The target is an ABM domain-containing protein from Alphaproteobacteria. Its site pairs a helical surface with neighbouring strands and loops, offering hydrophobic side chains, scattered charges and exposed backbone.

Target sequence: MSRKPVVRMAELEIDPDTLETYRALLTEEIEASLALEDGVLSLSAVSIRDNPNRIRILEVYADQEAYEAHLRTPHFLKYKNQTAHMVTSLTLIEVDPIAMRAKP

Starting antibody Fv: VH: EVQLVQSGAEVKKPGSSVKVSCKASGYTFRYYIISWVRQAPGQGLEWMGEIIPIFGTPYYAQKFQGRVTITADESTSTAYMELSSLRSEDTAVYYCARGRLEDDTIEYWGQGTLVTVSS VL: NFMLTQPHSVSESPGKTVTISCTRSSGNIRRSFVQWYQQRPGSAPTTVIYRNSERPSGVPDRFSGSIDSSSNSASLTISGLKTEDEADYYCQSFVLKKRTFVFGGGTKLTVL

Computed backbone of the complex, before any changes:
């Protein structure tokens, strides 16, 4: 029926007192997602230069089913549970790709 | 189809407790928030608390801290809300609602349970 | 914590457009998502907007949601009003670190 990719831009602000712990948990979640889930095509997380508690994540999933499955994985659930009190702002933005390329 | 079916109406005396159940079906219970919201007659919606069954940790509105207990039983896919030390102002319709952990949105509502507290 | 303030009532004629406001008292409205619920008399609420502007399946596209950071408010807009839209409407947001839901006081929509 269709493999319409799901593309999301997440914008987060993190409590500075917990920033290093948050970064470790986010890194663990991203690495597990790409290693264990064929439907997670890309997760790219960055912080704003000079504002390290401001995080941007570009998320690409193969389709809606892959996105929903991701939300039920142990690594996503661990990340959400352990970072819940660290996140002071969260915005999810639906985006349309213009061009997304990566070298092998 | 996602459904949340609540227990029937109750009449209670001041000082007693009430326990409302919320039976979930049509989805995997443990992965979604169950939130509890009440509505006094002629009034707006008031959030009481929530539970995330897979984590087992309830969260309570400050107003109800100490009087409310929210639990979940994964084996029966049922959440419970117990409100103790009832007063007449606790007369309300009590709703359970399913939320998403990812973005904290409420997607589905139970039918409501009327609790009447009268002497 | 913050409060969400809605007008007590609004009214408009069938076929017209109405906008219901939801103003956050402190902190930026964009820090967490805003949802909108419709409640017809005697019925449980139903979700008409989630994540600021998204519609659940089955909700007509004449329902729309938006966020305005400058006025620190969210809005529910209903175009092409029908008599069946007559209901109470609640906005809701969330205090992330405390996992606390906040509801607006509700707006009674009358379709004349």
């Amino acid at each position: 029926m269709s493999r319409k990719p799901v593309v999301r831009m997440a914008e987060l602000e993190i409590d500075p007192d917990t920033l290093e712990t948050y970064r470790a948990l986010l890194t663990e979640e991203i690495e597990a997602s790409l290693a264990l889930e064929d439907g997670v095509l890309s997760l790219s997380a960055v912080s704003i230069r000079d504002n390290p508690n401001r995080i941007r994540i570009l998320e690409v999933y193969a389709d809606q089913e892959a996105y929903e499955a991701h939300l039920r994985t142990p690594h996503f659930l661990k990340y959400k549970n352990q970072t819940a009190h660290m996140v002071t702002s969260l915005t999810l933005i639906e985006v349309d790709p213009i061009a997304m390329r990566a070298k092998p | 189809e996602v459904q949340l079916v609540q227990s029937g109406a109750e009449v209670k005396k001041p000082g007693s407790s009430v326990k409302v159940s919320c039976k979930a079906s049509g989805y995997t219970f443990r992965y979604y928030i169950i939130s509890w919201v009440r509505q006094a007659p002629g009034q707006g919606l008031e959030w009481m608390g929530e539970i995330i069954p897979i984590f087992g940790t309830p969260y309570y509105a400050q107003k109800f801290q100490g009087r409310v207990t929210i639990t979940a039983d994964e084996s029966t896919s049922t959440a419970y809300m117990e409100l103790s030390s009832l007063r007449s102002e606790d007369t309300a319709v009590y709703y359970c609602a399913r939320g998403r952990l990812e973005d904290d949105t409420i997607e589905y509502w139970g039918q409501g349970t009327l609790v009447t507290v009268s002497s | 914590n913050f409060m969400l303030t809605q007008p007590h009532s609004v009214s408009e004629s069938p076929g017209k457009t109405v906008t219901i406001s939801c103003t956050r008292s402190s902190g930026n409205i964009r820090r967490s998502f805003v949802q909108w619920y419709q409640q017809r008399p005697g019925s449980a609420p139903t979700t008409v907007i989630y994540r600021n502007s998204e519609r659940p399946s089955g909700v007509p596209d004449r329902f729309s949601g938006s966020i305005d950071s400058s006025s620190n408010s969210a809005s529910l807009t209903i175009s092409g009003l029908k008599t069946e839209d007559e209901a109470d409407y609640y906005c809701q947001s969330f205090v992330l670190k405390k996992r606390t839901f906040v509801f607006g006081g509700g707006t009674k929509l009358t379709v004349l």

Every structure and outcome here is computed, and none rests on a binding measurement. Residues are numbered sequentially along each chain, not by an antibody scheme. Initially, the heavy chain covers the helical surface around target Leu77, while the light chain lies along the strand around target Leu90.

The first candidate is light-chain Arg31Asn + Leu96Phe. Arg31, in CDR-L1, forms a salt bridge with target Glu13 and hydrogen bonds to the strand backbone; Leu96, in CDR-L3, rests against target Val87, Ser89 and Leu90. Relative to the start, the pair leaves the predicted association essentially unaltered and is not kept. Asn31 loses the salt bridge but bonds to target Ser89 and retains the backbone pairing with Leu90, while Phe96 also reaches target Thr88. Gains and losses may cancel.

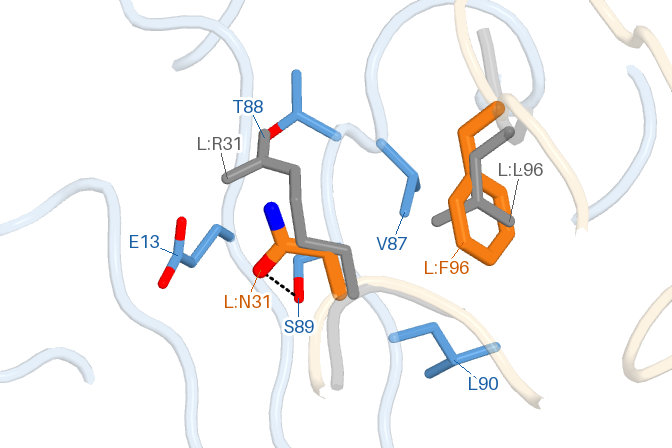
Light-chain Arg31Asn + Leu96Phe beside target Glu13 and Val87 to Leu90, with old side chains gray, new ones orange and target residues blue. These views use one predicted model apiece and draw its polar contacts as dashes; the text follows the consensus of the predictions, so the two can differ.

Heavy-chain Tyr31Trp + light-chain Arg51Glu alters both halves of the interface. Tyr31 lies against target Arg72 and Leu77, and Arg51 pairs with target Glu94 near Arg8. Carrying both, the binder is severely impaired in predicted binding, with no reliable pose. Glu51 could repel target Glu94, though the bulkier tryptophan may also contribute.

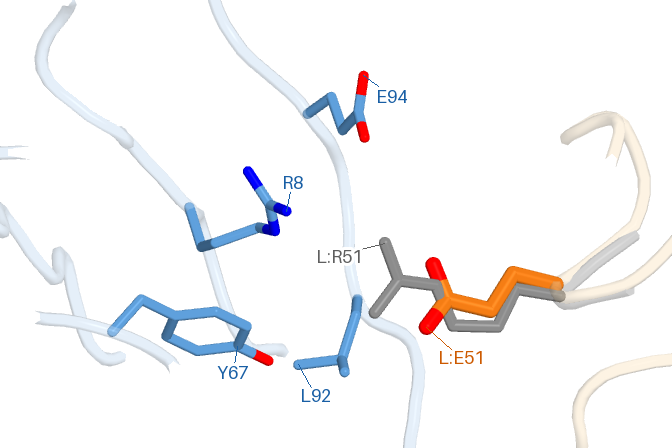
Light-chain Arg51Glu, overlaid on the earlier pose, near target Arg8, Tyr67, Leu92 and Glu94.

Next comes heavy-chain Tyr31Met + light-chain Phe33Leu + Glu54Gln + Leu96Glu. Tyr31 meets the helical surface, Phe33 covers target Leu90 to Leu92, Glu54 sits near the like-charged target Glu94, and Leu96 touches target Val87 and Leu90. The set is likely a major setback. No dependable complex emerges; placing a carboxylate against hydrophobic side chains is one plausible cause.

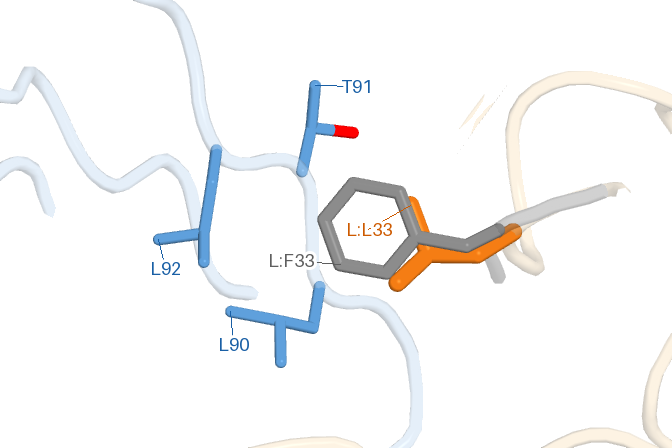
Light-chain Phe33Leu, overlaid on the earlier pose, beside target Leu90, Thr91 and Leu92.

Light-chain Arg31Asn + Phe33Asn replaces the partner of target Glu13 and the ring covering the strand. Binding is probably indistinguishable from that of the current lead, still the starting design. Asn31 keeps its backbone pairing with target Leu90, while Asn33 only grazes the strand, suggesting that neither large side chain is essential.

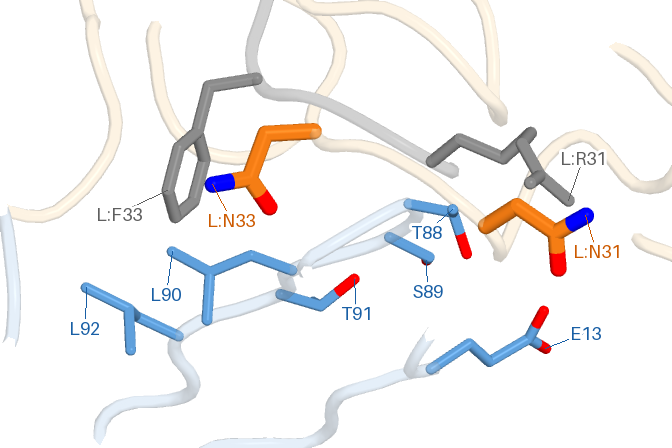
Light-chain Arg31Asn + Phe33Asn with target Glu13 and Thr88 to Leu92.

Heavy-chain Pro58Thr + light-chain Arg99Gln changes CDR-H2 and CDR-L3 residues that have no persistent target contact. Relative to the current lead, the pair greatly weakens the predicted association and leaves the binder's placement uncertain. Direct contacts do not explain this.

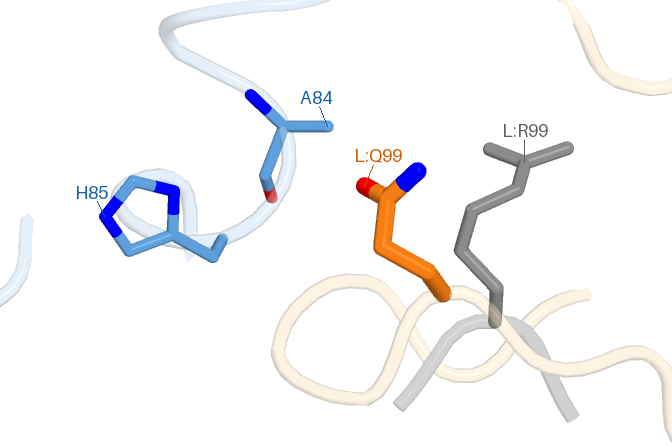
Light-chain Arg99Gln near target Ala84 and His85.

Light-chain Phe33His + Leu96Phe changes two residues packed along the stretch from target Val87 to Leu92. With them, the binder is improved in predicted binding and becomes the current lead. His33 hydrogen bonds to the backbone of target Leu92, Phe96 adds target Thr88, and heavy-chain Asp103 now meets target Leu92, although light-chain Arg30 loses its bond to target Thr91. Satisfying an exposed backbone group and broadening the packing may both help.

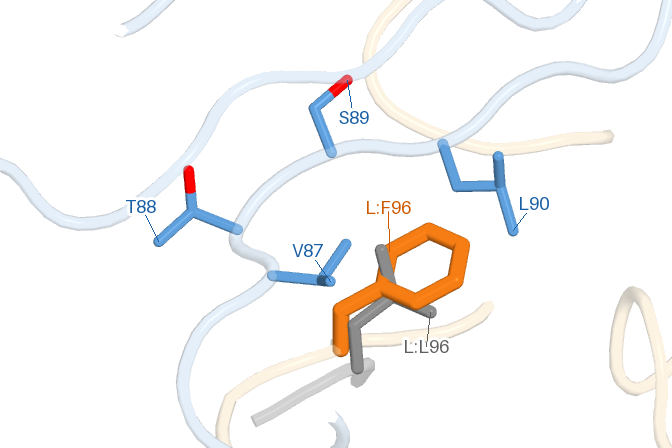
Light-chain Leu96Phe against target Val87, Thr88, Ser89 and Leu90.

The next candidate is heavy-chain Tyr31Phe + Phe55Lys + light-chain Arg51Ile + Glu54Arg. The original aromatics share target Leu77, while Arg51 pairs with target Glu94 and Glu54 skims it. The combination is likely a large setback, and its pose is unresolved. It removes a salt bridge and puts a charge beside a leucine, either of which could be costly.

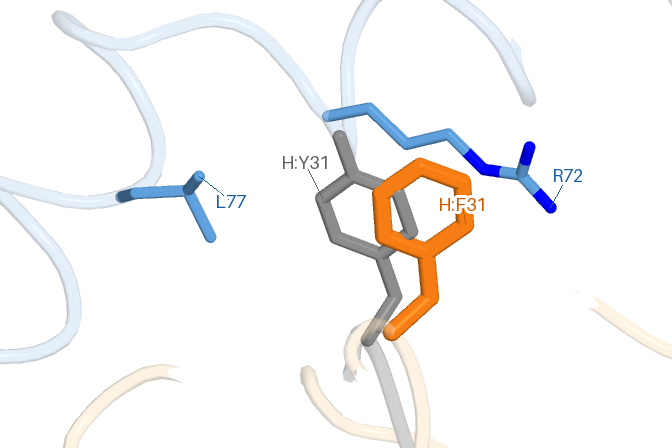
Heavy-chain Tyr31Phe, overlaid on the earlier pose, beside target Arg72 and Leu77.

Heavy-chain Thr28Glu + Phe55Ile + light-chain Phe96Asn + Arg99Leu replaces two peripheral residues and two rings: Phe55 on target Leu77 and Asn81, and Phe96 on target Val87 to Leu90. This candidate is flagged as probably far looser than the current lead. It has no trustworthy pose, and lost aromatic packing on both chains is a reasonable suspect.

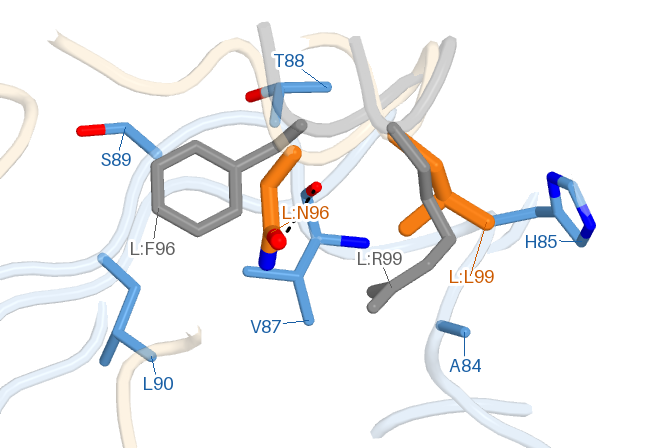
Light-chain Phe96Asn + Arg99Leu near target Ala84, His85 and Val87 to Leu90.

In heavy-chain Leu101Asp + Asp103Thr + light-chain Arg31His + Arg51Met, the outgoing residues contact target Lys80, Leu92, Glu13 and Glu94, respectively. The mutations sharply weaken the modelled association, and no clear binding mode remains. Removing both arginine salt bridges may be too much, but the CDR-H3 changes could matter equally.

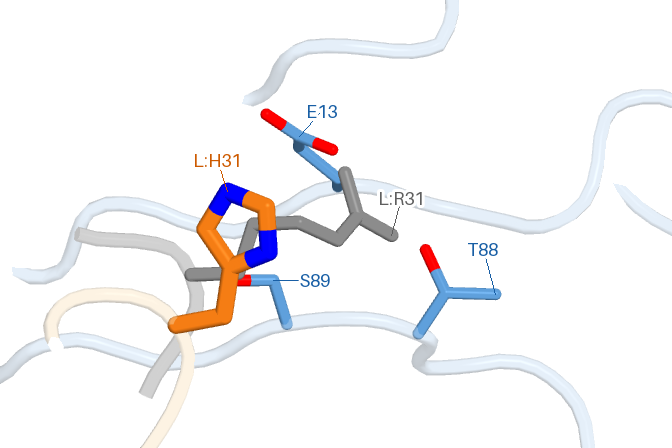
Light-chain Arg31His with target Glu13, Thr88 and Ser89.

Heavy-chain Ile54Leu + light-chain Arg31His changes a residue that brushes target Leu77 and the arginine that bonds to target Glu13 and Thr88 to Leu90. Carrying the pair, the binder is impaired in predicted binding. Yet Leu54 settles against target Leu77, His31 bonds to target Glu13 and Leu90, and light-chain Arg30 gains a salt bridge to target Glu11. The lost bonds to target Thr88 and Ser89 may outweigh these gains. Losing the arginine's charge is an incomplete explanation, since asparagine is tolerated in earlier candidates.

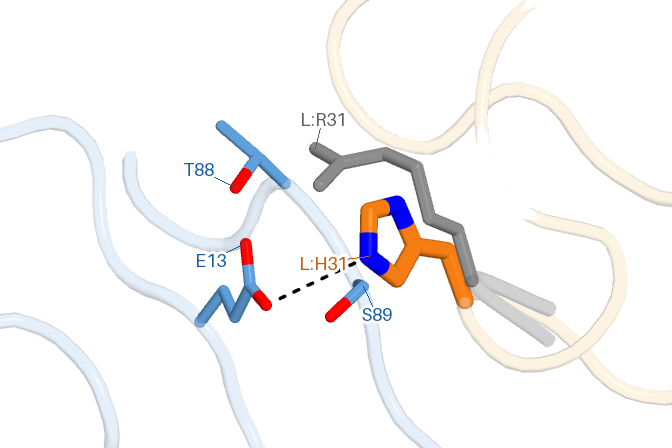
Light-chain Arg31His beside target Glu13, Thr88 and Ser89.

Heavy-chain Tyr32Thr + Leu101Ile + light-chain Arg30Phe + Arg31Trp follows. Tyr32 and Arg30 lightly touch target Arg72 and Thr91, respectively, Leu101 leans on target Lys80, and Arg31 holds target Glu13 and the strand. The set is likely a severe setback, with no settled pose. Two bulky aromatics may fit poorly where CDR-L1 makes close polar contacts.

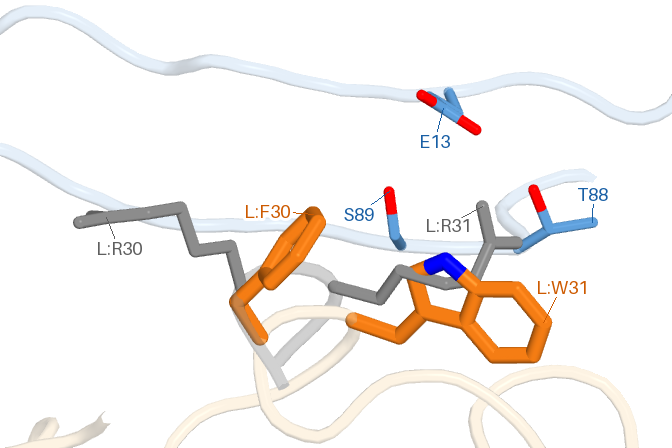
Light-chain Arg30Phe + Arg31Trp near target Glu13, Thr88 and Ser89.

Heavy-chain Tyr59Asn + light-chain Ser32Ala acts at the margins: Tyr59 makes no lasting contact, and Ser32 only skims target Leu90 and Thr91. The candidate is probably tighter than the current lead and replaces it. Asn59 and Ala32 engage the target no more than their predecessors, so the contacts leave the gain unexplained.

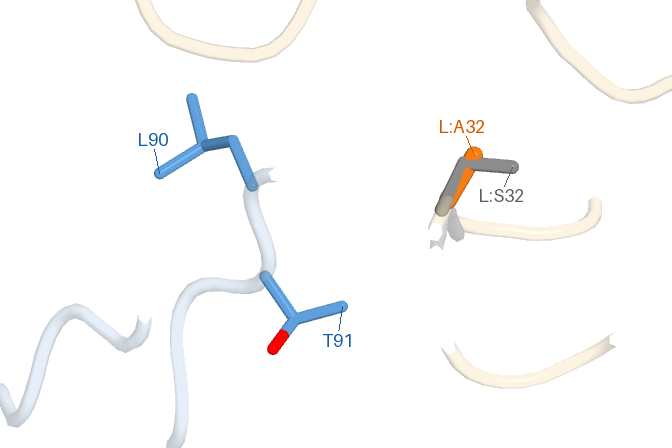
Light-chain Ser32Ala beside target Leu90 and Thr91.

Heavy-chain Thr57Asn + light-chain His33Phe changes a noncontacting threonine and the histidine bonded to the backbone of target Leu92. Relative to the current lead, the pair weakens the predicted association. Phe33 still covers target Thr91 and Leu92 but cannot make that bond, and light-chain Arg30 regains its bond to target Thr91. Asn57 stays off the target, which points to position 33 without isolating it.

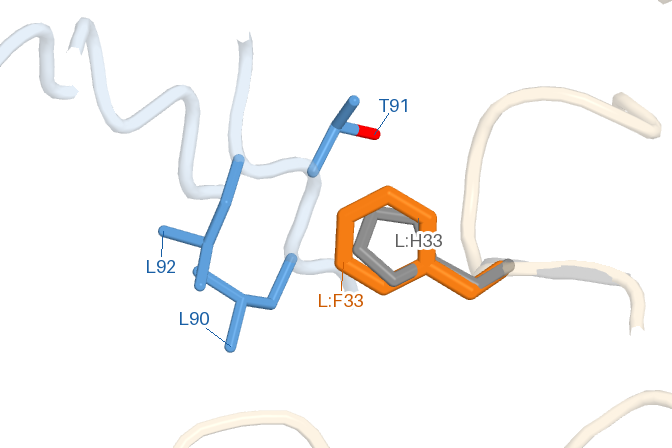
Light-chain His33Phe against target Leu90, Thr91 and Leu92.

Heavy-chain Tyr31Trp + Phe55Ser + light-chain Arg51Tyr + Glu54His revisits the aromatics on target Leu77 and the CDR-L2 residues near target Arg8 and Glu94. So mutated, the binder is greatly impaired in predicted binding and cannot be placed reliably. Serine probably gives up packing on the helical surface, and tyrosine lacks the charge to complement target Glu94.

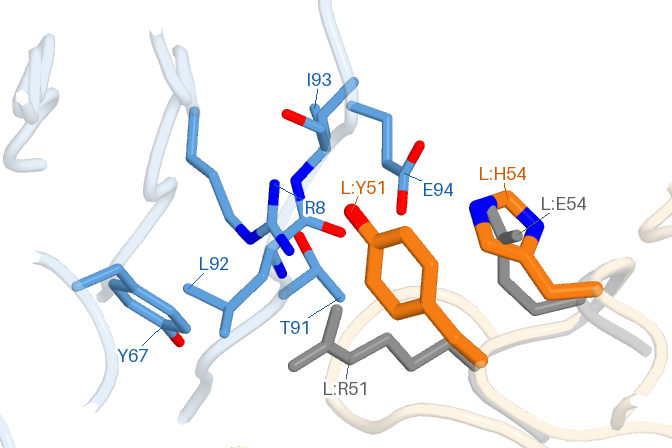
Light-chain Arg51Tyr + Glu54His, overlaid on the earlier pose, near target Arg8, Tyr67 and Thr91 to Glu94.

Next is heavy-chain Glu102Tyr + Asp103Trp + light-chain Ala32Thr + His33Phe. Glu102 hydrogen bonds to target Tyr67 and, through its backbone, Lys80; Asp103 and His33 meet target Leu92, and Ala32 grazes the strand. This is likely a major setback, without a convincing pose. Large rings in CDR-H3 may crowd the interface while polar contacts are lost.

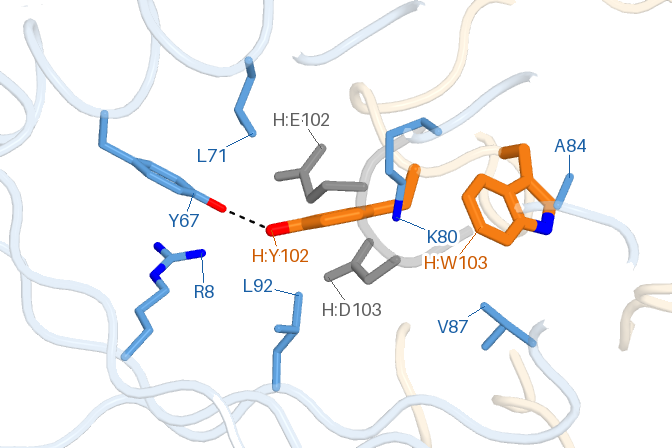
Heavy-chain Glu102Tyr + Asp103Trp among target residues including Tyr67, Leu71, Lys80 and Leu92.

Heavy-chain Thr28Asp + Pro58Thr + light-chain His33Asn + Glu54Gln changes two noncontacting residues, the histidine bonded to target Leu92 and the glutamate beside target Glu94. The candidate is probably tighter and becomes the current lead. Asn33 preserves the backbone bond, and Gln54 rests against target Glu94, plausibly because their charges no longer repel. Heavy-chain Ile54 and Phe55 gain packing on target Leu77 and Lys80, respectively, and heavy-chain Arg100 forms a salt bridge with target Glu68. No single mutation can take the credit, but Pro58Thr, part of an earlier setback, is evidently tolerable here.

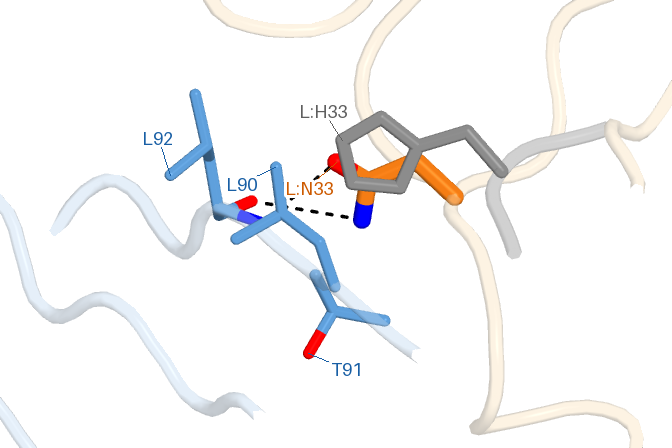
Light-chain His33Asn beside target Leu90, Thr91 and Leu92.

This last candidate is the best overall, with a confidently modelled interface and far better predicted binding than the start. It carries heavy-chain Thr28Asp + Pro58Thr + Tyr59Asn and light-chain Ser32Ala + Phe33Asn + Glu54Gln + Leu96Phe.

Final sequence: VH: EVQLVQSGAEVKKPGSSVKVSCKASGYDFRYYIISWVRQAPGQGLEWMGEIIPIFGTTNYAQKFQGRVTITADESTSTAYMELSSLRSEDTAVYYCARGRLEDDTIEYWGQGTLVTVSS VL: NFMLTQPHSVSESPGKTVTISCTRSSGNIRRANVQWYQQRPGSAPTTVIYRNSQRPSGVPDRFSGSIDSSSNSASLTISGLKTEDEADYYCQSFVFKKRTFVFGGGTKLTVL

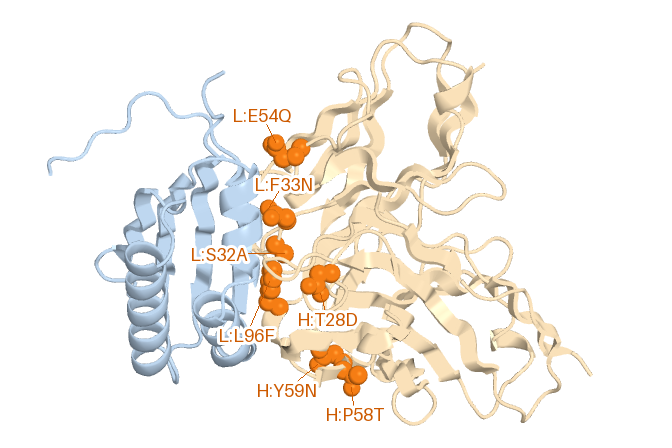
The whole final complex, with the target pale blue, the binder pale orange and side chains that differ from the start as orange spheres.

Along the strand, the predictions favor histidine or asparagine at light-chain position 33, provided it bonds to the backbone of target Leu92; asparagine does so in only one of its two settings. They also favor light-chain Phe96 over target Val87 to Leu90, and positive Arg51 with neutral Gln54 on the light chain beside target Glu94. Light-chain position 31 pairs with the backbone of target Leu90, with arginine retained and asparagine tolerated, while light-chain Lys97 complements target Asp15.

On the helical surface, the favored design keeps aromatic heavy-chain Tyr31 and Phe55 around target Leu77, with CDR-H3 supplying Glu102 for target Tyr67 and Arg100 for target Glu68. The predictions disfavor combinations that put charged or small polar residues at heavy-chain 55 or light-chain 96, remove light-chain Arg51, or introduce rings at light-chain 31 or heavy-chain 102 and 103. Because every candidate combines mutations, these preferences for individual positions remain inferences.